# Reading the interface between a minibinder and a plant ACT-like domain protein

Our target was a bHLH transcription factor protein with an ACT-like domain, from a flowering plant, and this sequence may be only part of it: MVSREQKRATLNEKLQLLRSITNSNALDKTSIIIDASKYIEELKEKVERLNQDVANAQTSSDQNTLPMVTVETLEKGFLINVFSAKSCPGLLVSILESFEEMGLHVLEARVTCKDTFRFHAVGGKNEEQGDEDIDAQAVKQAMGQAIKNWSQNADQK

The starting design was an 80-residue minibinder: GPVRYFYISDGRFELVLPDVYVRARIRPETGSPEMIATFSRPADARRFQRYLRAYASSDDPDERRAITRDYRAAAVAAAQ

Modelled complex:
């Protein structure tokens, strides 16, 4: 039911959109399609490199893989993230012990500890100790020490 | 009542009180258990922190259920 002329107009419109999206400078249909194919292949290669980077982060340190730690300062405390692609038996206990030693309270938490480990939490400061503040670097160092202690104790059971 | 289910890492539960929100579920995307918690007051946060530590230190499902039951009762009592 669509005329041949309407199909051609629609195709040309889609080709110009494709040219724009792929940042092609080509003028003819064949060259636009070739440039789009190259762009797709470039995206595939980027995805493969990113996947390899994730795999390397997970596997290249099998012998010494330690959980990743980030700490950010918030208005009411610290946003603490601990992540490992592997199971980490006992790590949650070590983290919570470190919170107690620093006087941090778990105000918010998201915790997964089965086949992977993820601890995403807001640790609140003790208001009574106000100006004797720990900072994000001190918290990150304490988390790193908790992880190190955990990794050494994991060999003992 | 404010508490209907009580699972941690083994299923799902939800505890909703004026200053306490705790939810455990199985993430549909990964099949992994997840616990989410939020507290308005330090005392509620400390009670949860003790609970989570006790739960994580236990390997026995019956002991874990008892720890969870005791936490729920204490949290509800503190809300009143």
């Amino acid at each position: 039911m669509v005329s041949r002329e309407q199909k051609r107009a629609t195709l040309n419109e889609k080709l110009q959109l494709l040219r724009s999206i792929t940042n092609s400078n080509a003028l003819d249909k064949t060259s636009i399609i070739i440039d789009a194919s190259k762009y797709i292949e470039e995206l595939k290669e980027k995805v493969e490199r990113l996947n390899q980077d994730v795999a390397n982060a997970q596997t290249s340190s099998d012998q010494n893989t330690l959980p990743m730690v980030t700490v950010e300062t918030l208005e009411k405390g610290f946003l603490i993230n601990v992540f490992s692609a592997k199971s980490c038996p006992g790590l949650l206990v070590s983290i919570l012990e470190s919170f107690e030693e620093m006087g941090l309270h778990v105000l918010e938490a998201r915790v997964t500890c089965k086949d992977t480990f993820r601890f995403h939490a807001v640790g609140g400061k003790n208001e009574e100790q106000g100006d004797e503040d720990i900072d994000a670097q001190a918290v990150k160092q304490a988390m790193g020490q908790a992880i190190k202690n955990w990794s050494q104790n994991a060999d003992q059971k | 009542g404010p508490v209907r289910y009580f699972y941690i890492s083994d299923g799902r539960f939800e505890l909703v009180l004026p200053d306490v929100y705790v939810r455990a579920r199985i993430r549909p995307e990964t099949g992994s258990p997840e616990m989410i918690a939020t507290f308005s007051r330090p005392a509620d946060a400390r009670r949860f922190q003790r609970y989570l530590r006790a739960y994580a230190s236990s390997d026995d499902p019956d002991e874990r259920r008892a720890i969870t039951r005791d936490y729920r009762a204490a949290a509800v009592a503190a809300a009143q």

The site combined a target strand, running from H105 to C113, with a helix carrying L92, L96, E97 and E100. The binder's fourth strand paired with that strand, while its first helix reached across to the target helix.

None of these binders was made or tested, so every structure and outcome you will meet is computed. Each variant was compared with the best design up to that point, which I'll call the parent.

## 1. A37R

Binder A37, in the fourth strand, shared a backbone hydrogen bond with target A109. With arginine there, predicted affinity went sharply down. The binder could no longer be placed reliably, which suggests that the paired strands had no room for a long, charged side chain here.

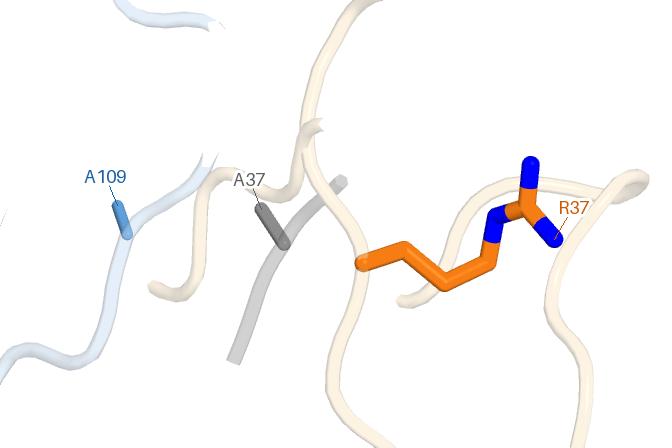
A37R laid onto the parent's pose, with the old side chain gray, the new one orange and target A109 blue. Only one of the repeated predictions is pictured each time, with dashes for its possible hydrogen bonds; the text goes by what most predictions agree on, which may be fewer bonds.

## 2. R53A

On the binder's first helix, R53 formed salt bridges with target E97 and E100. When alanine was tried, modelled binding dropped. No trustworthy pose emerged, but alanine cannot pair with acids, so the loss of those bridges was the likely cost.

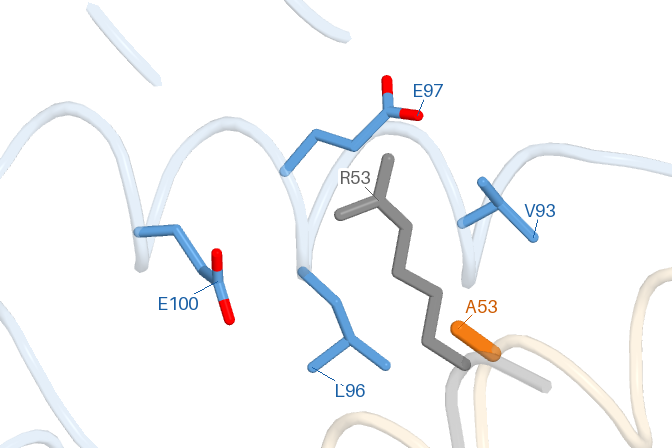
R53A beside target V93, L96, E97 and E100.

## 3. A45G

In the same binder helix, A45 rested against target H105. If I had to sum up the prediction for glycine, it would be "much better", and A45G was carried forward.

G45 only grazed target V106. Meanwhile, binder F39 moved its packing from target L107 to V106, and binder R46 gained a hydrogen bond to target N126. Glycine usually destabilizes a helix, but removing the methyl group may have let the neighbours settle more favorably.

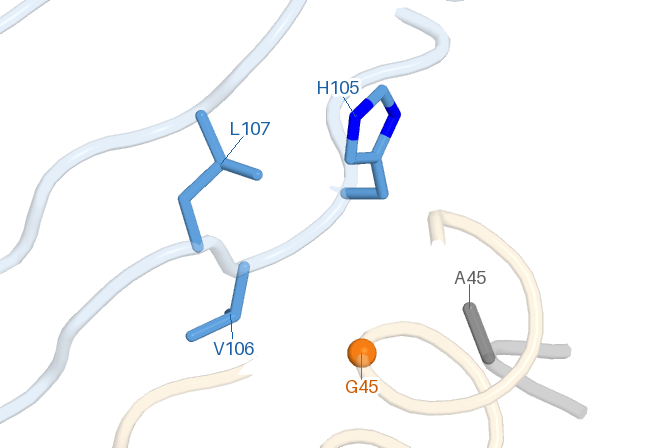
A45G beside target H105, V106 and L107.

## 4. L52Q

Binder L52 lay against L92 and L96 on the target helix. The glutamine variant behaved as a severely compromised binder in the prediction. Its placement became uncertain, probably because a polar amide made a poor partner for two leucines.

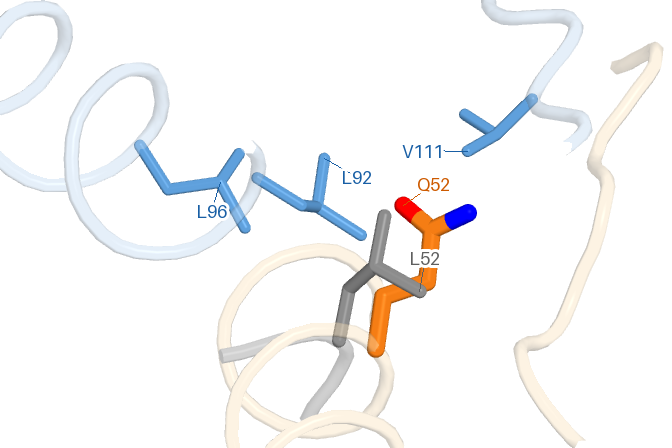
L52Q laid onto the parent's pose, near target L92, L96 and V111.

## 5. T38R

Back on the binder's pairing strand, T38 touched target E108. The binder with arginine was predicted to outbind the parent, so T38R joined A45G.

R38 still leaned on E108. It is tempting to credit the opposite charges, but no salt bridge appeared, and the contacts alone did not explain the gain.

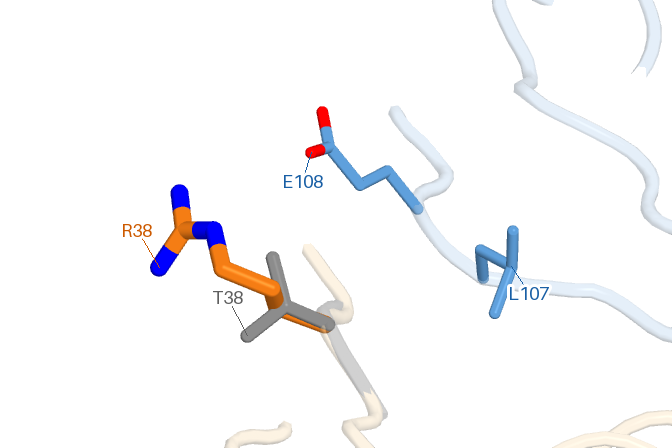
T38R beside target L107 and E108.

## 6. G1Y

At the binder's N terminus, G1 just brushed target K157. With tyrosine in its place, computed binding went down.

Y1 found no lasting partner. Elsewhere, binder S32 and P33 gained contacts with target C113, and binder M35 packed against target V111. Added contacts thus did not guarantee a better design, and the cause of the decline remained unclear.

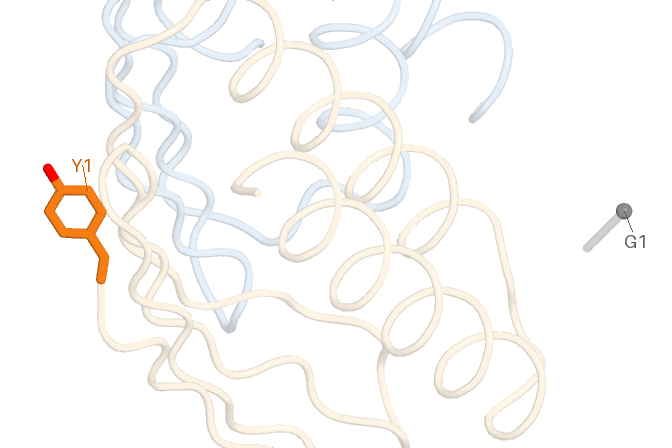
G1Y with the parent laid onto the new pose and no target residue near enough to draw.

## 7. L52E

This mutation put glutamate where binder L52 met target L92 and L96. Predicted affinity fell steeply, and no dependable pose was found. Burying a charge against leucines means stripping away its water with nothing in return, which probably explains the loss.

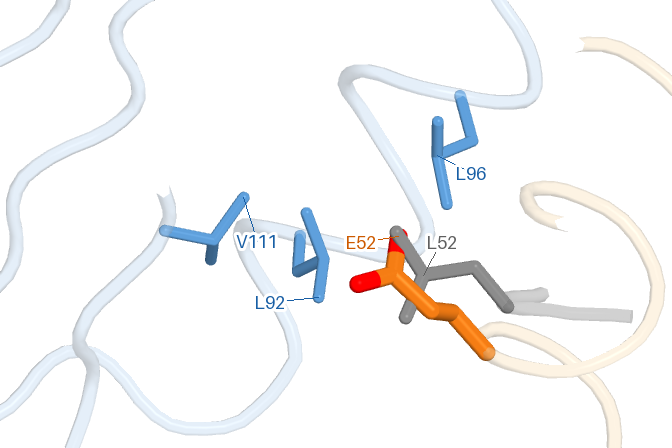
L52E laid onto the parent's pose, near target L92, L96 and V111.

## 8. F39N

Binder F39 packed against target V106 and shared a backbone hydrogen bond with target L107. Asparagine was tried, and modelled binding dropped a long way.

N39 kept that bond, touched L107 and hydrogen-bonded to the V106 backbone. Binder F48 and A56 picked up packing on target V106 and L92, respectively, while binder Q49 lost its packing on target H105. My inference is that none of the gains could replace a large hydrophobic ring.

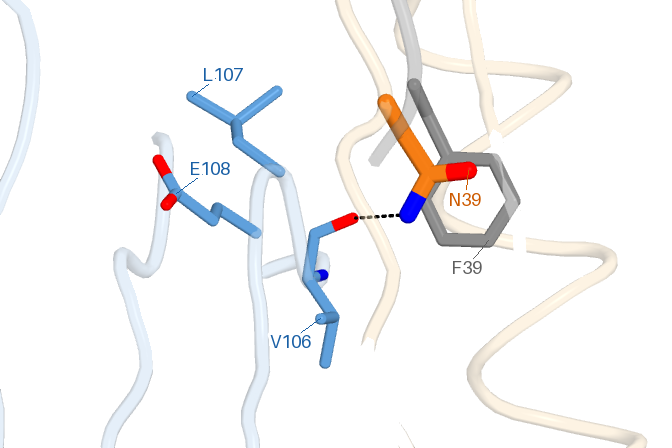
F39N beside target V106, L107 and E108.

## 9. I36V

Binder I36 lay against target R110. In a word, the predicted effect of valine was neutral, and the parent stayed. V36 made the same contact. Both residues are beta-branched and suit a strand, so isoleucine's extra carbon seemed dispensable.

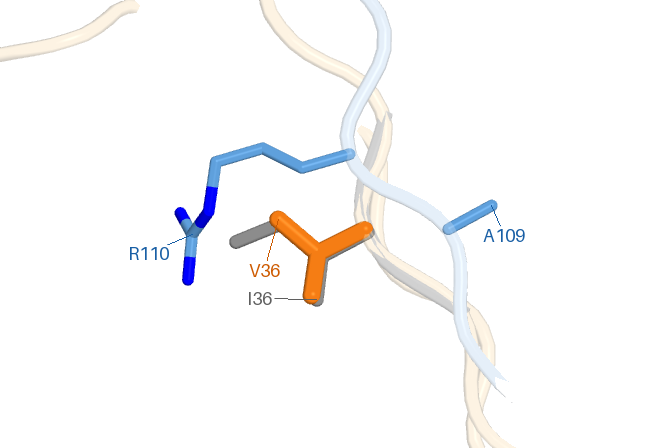
I36V beside target A109 and R110.

## 10. R4F

In the binder's first strand, R4 made glancing contact with target P89 and G90. The phenylalanine variant was modelled as equivalent to the parent and was not kept.

F4 packed against target L92 and C113, while binder R46 lost its hydrogen bond to target N126. The gain and the loss may have cancelled.

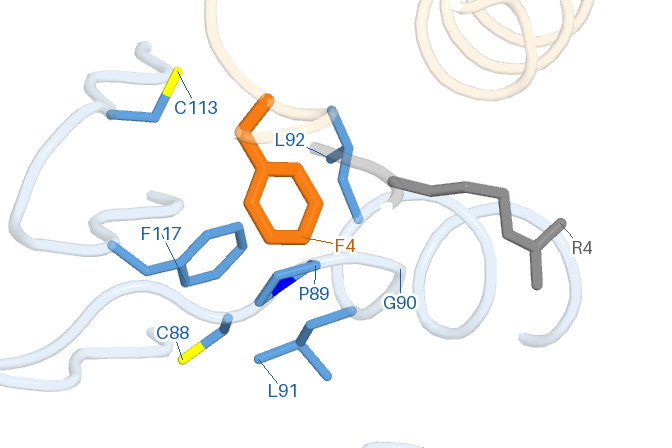
R4F with the parent laid onto the new pose, near target residues including P89, G90, L92 and C113.

## 11. G1W

Here tryptophan replaced binder G1, which had skimmed target K157. This binder was predicted to underperform the parent.

W1 made no stable contact with the target, although binder A56 now reached target L92. As with tyrosine, a bulky ring found no partner, but the contacts gave no clear reason why that should hurt.

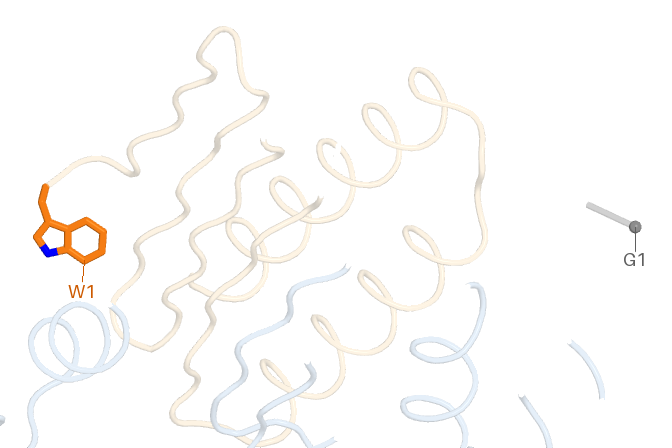
G1W with the parent laid onto the new pose and no target residue near enough to draw.

## 12. R38Q

Binder R38, resting on target E108, was changed to glutamine. Computed binding stayed about where it was, and the parent kept its arginine.

Q38 also rested on E108, and binder A56 gained contact with target L92. So the positive charge appeared unnecessary. Perhaps what both residues offered over threonine was a longer, more flexible side chain.

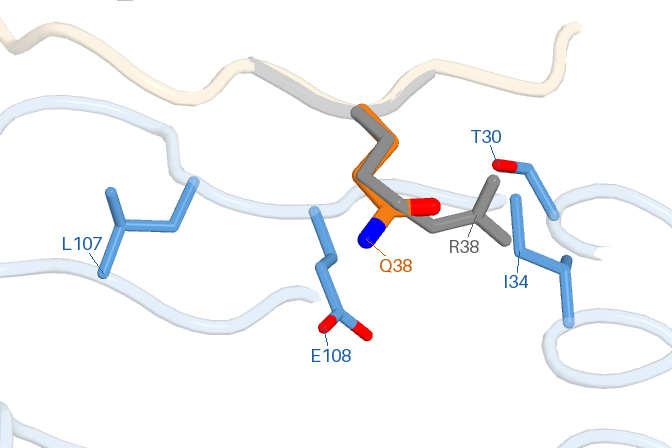
R38Q with the parent laid onto the new pose, near target T30, I34, L107 and E108.

## 13. M35D

Binder M35 paired through its backbone with target V111. With aspartate, predicted affinity plunged, and the complex had no convincing arrangement.

Why should a side chain matter to a backbone bond? Aspartate is a poor strand former, and it would also have brought a charge close to a hydrophobic valine. Either could have undermined the pairing.

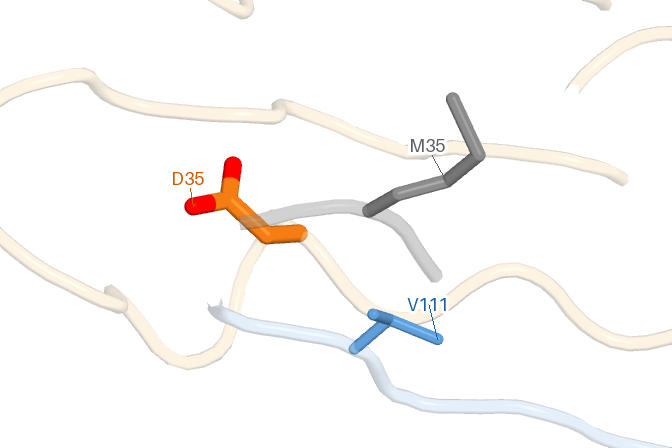
M35D laid onto the parent's pose, near target V111.

## 14. L52I

Isoleucine was tried in place of binder L52, the partner of target L92 and L96. Modelled binding dropped, though the loss was milder than with glutamine or glutamate.

I52 still touched both leucines. I read this as hydrophobicity preserving the contact while shape set its quality: isoleucine branches nearer the backbone and is less comfortable in a helix.

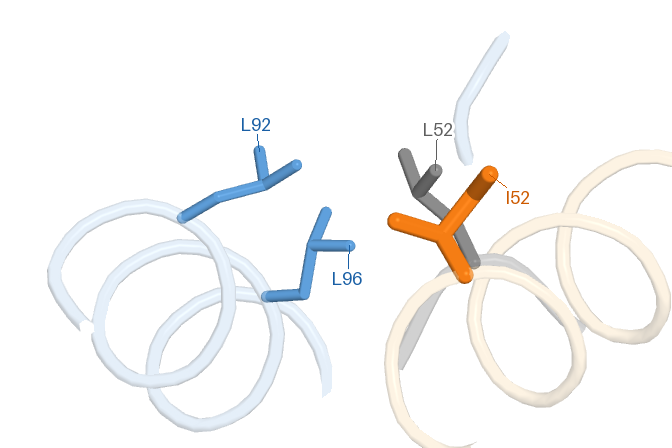
L52I beside target L92 and L96.

## 15. R53P

In this parent, binder R53 packed against target L96 and E97 and formed salt bridges with E97 and E100. My one-word summary of the prediction for proline would be "worse".

P53 touched target V93 and L96, but the bridges were gone. Proline may also have strained the helix, although the decline with alanine points to lost charge pairing as the shared cause.

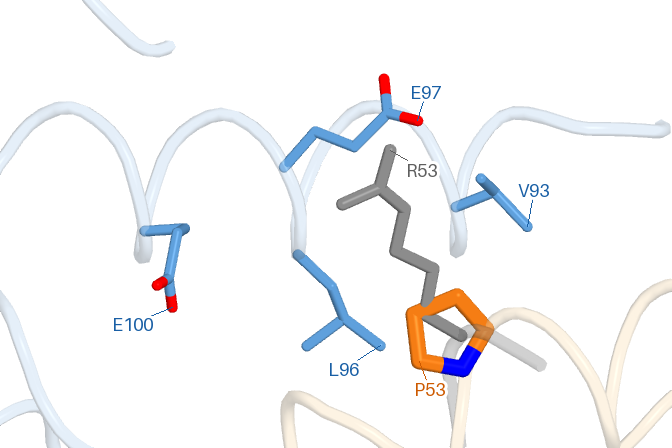
R53P beside target V93, L96, E97 and E100.

## 16. S57A

Further along the binder helix, S57 scarcely reached target V93. The alanine variant behaved much like the parent in the prediction and was set aside.

A57 was similarly marginal, while binder A56 gained contact with target L92. Position 57 probably lay too near the rim for so small a change to matter.

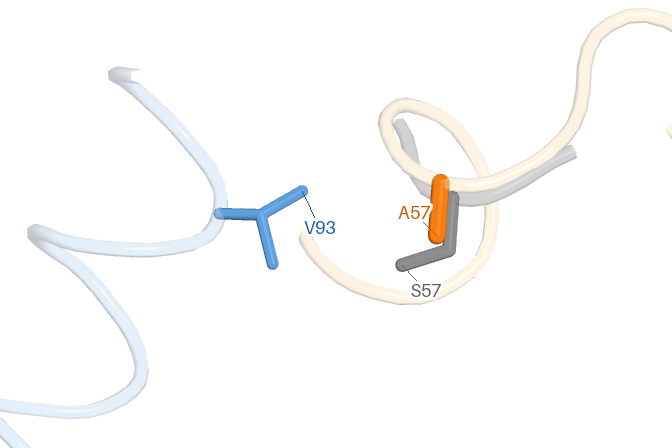
S57A beside target V93.

## 17. F39K

Lysine replaced binder F39, which lay against target V106 and paired with the backbone of L107. This binder was predicted to fall far short of the parent.

K39 held no steady contact, and the pose shifted. Binder M35 and A37 lost their backbone bonds to target V111 and A109, while binder G11 and F13 paired with target C113 and V111 instead. Together with the asparagine result, this suggests that the hydrophobic ring was an important anchor.

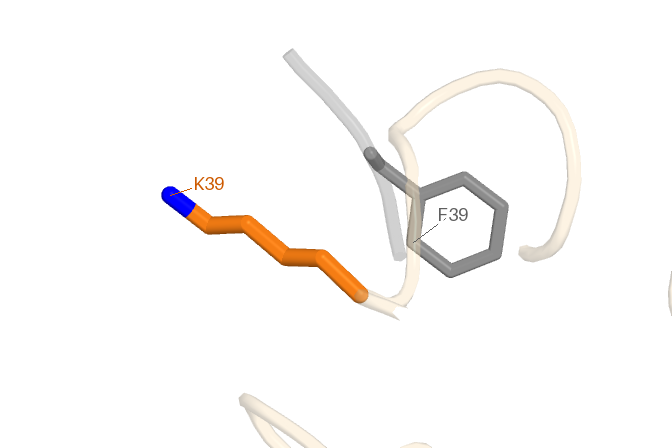
F39K with the parent laid onto the new pose and no target residue near enough to draw.

## 18. P33L

Near the start of the binder's pairing strand, P33 touched target K114. With leucine there, computed binding went up, and P33L was kept.

L33 packed against target V111 and C113 and made a backbone hydrogen bond with C113. Binder E34 gained a salt bridge to target K114, and binder Q49 reached target L96. In exchange, binder R46 lost its bond to target N126, and binder L52 its packing on target L92. Leucine has the backbone NH that proline lacks and suits a strand better, so it plausibly extended the pairing while adding hydrophobic contact.

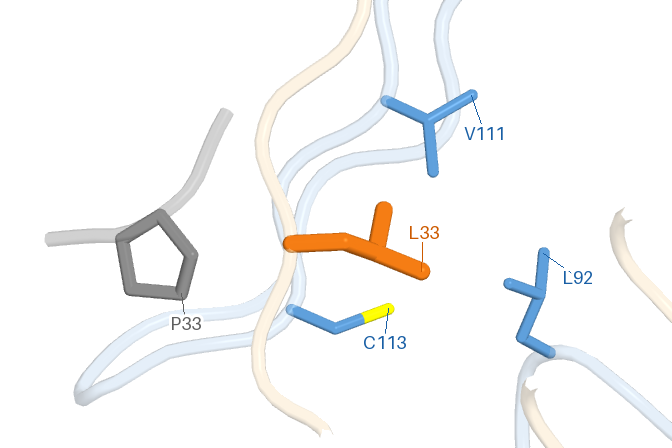
P33L with the parent laid onto the new pose, near target L92, V111 and C113.

## What this target wants

The best design carried P33L, T38R and A45G. It was predicted to bind far better than the start, with a confidently modelled interface, and this was its sequence: GPVRYFYISDGRFELVLPDVYVRARIRPETGSLEMIARFSRPADGRRFQRYLRAYASSDDPDERRAITRDYRAAAVAAAQ

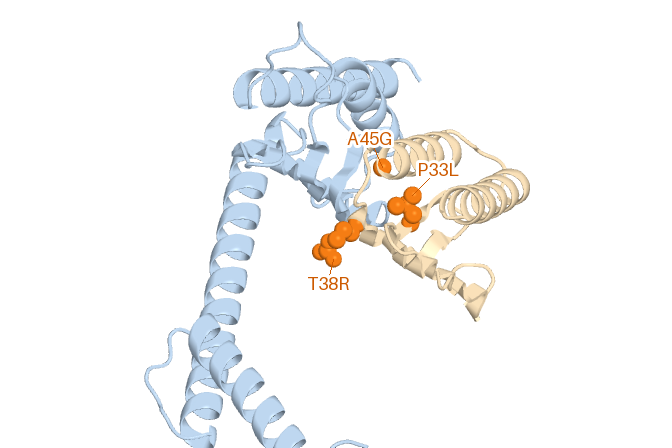
The final complex, with the target pale blue, the binder pale orange and the changes P33L, T38R and A45G as orange spheres.

So what should you take away? The predictions favored a binder strand whose positions 33, 35, 37 and 39 paired with the backbone of target C113, V111, A109 and L107. They preferred nonpolar residues there: leucine at 33, methionine at 35, a small alanine at 37 and phenylalanine at 39. Between these there was more freedom, with isoleucine or valine at 36 and arginine or glutamine at 38.

On the binder helix, they favored glycine at 45, leucine at 52 against target L96, and arginine at 53 facing target E97 and E100. Binder Q49 also hydrogen-bonded to the backbone of target L104 and V106, and binder E34 paired with target K114, though neither position was varied.

The predictions argued against arginine at binder position 37, aspartate at 35, polar or charged residues at 39 and 52, giving up the salt bridges at 53, and large aromatics at the N terminus. At 52, even isoleucine fell short, so the favored side chain had to match in shape as well as chemistry.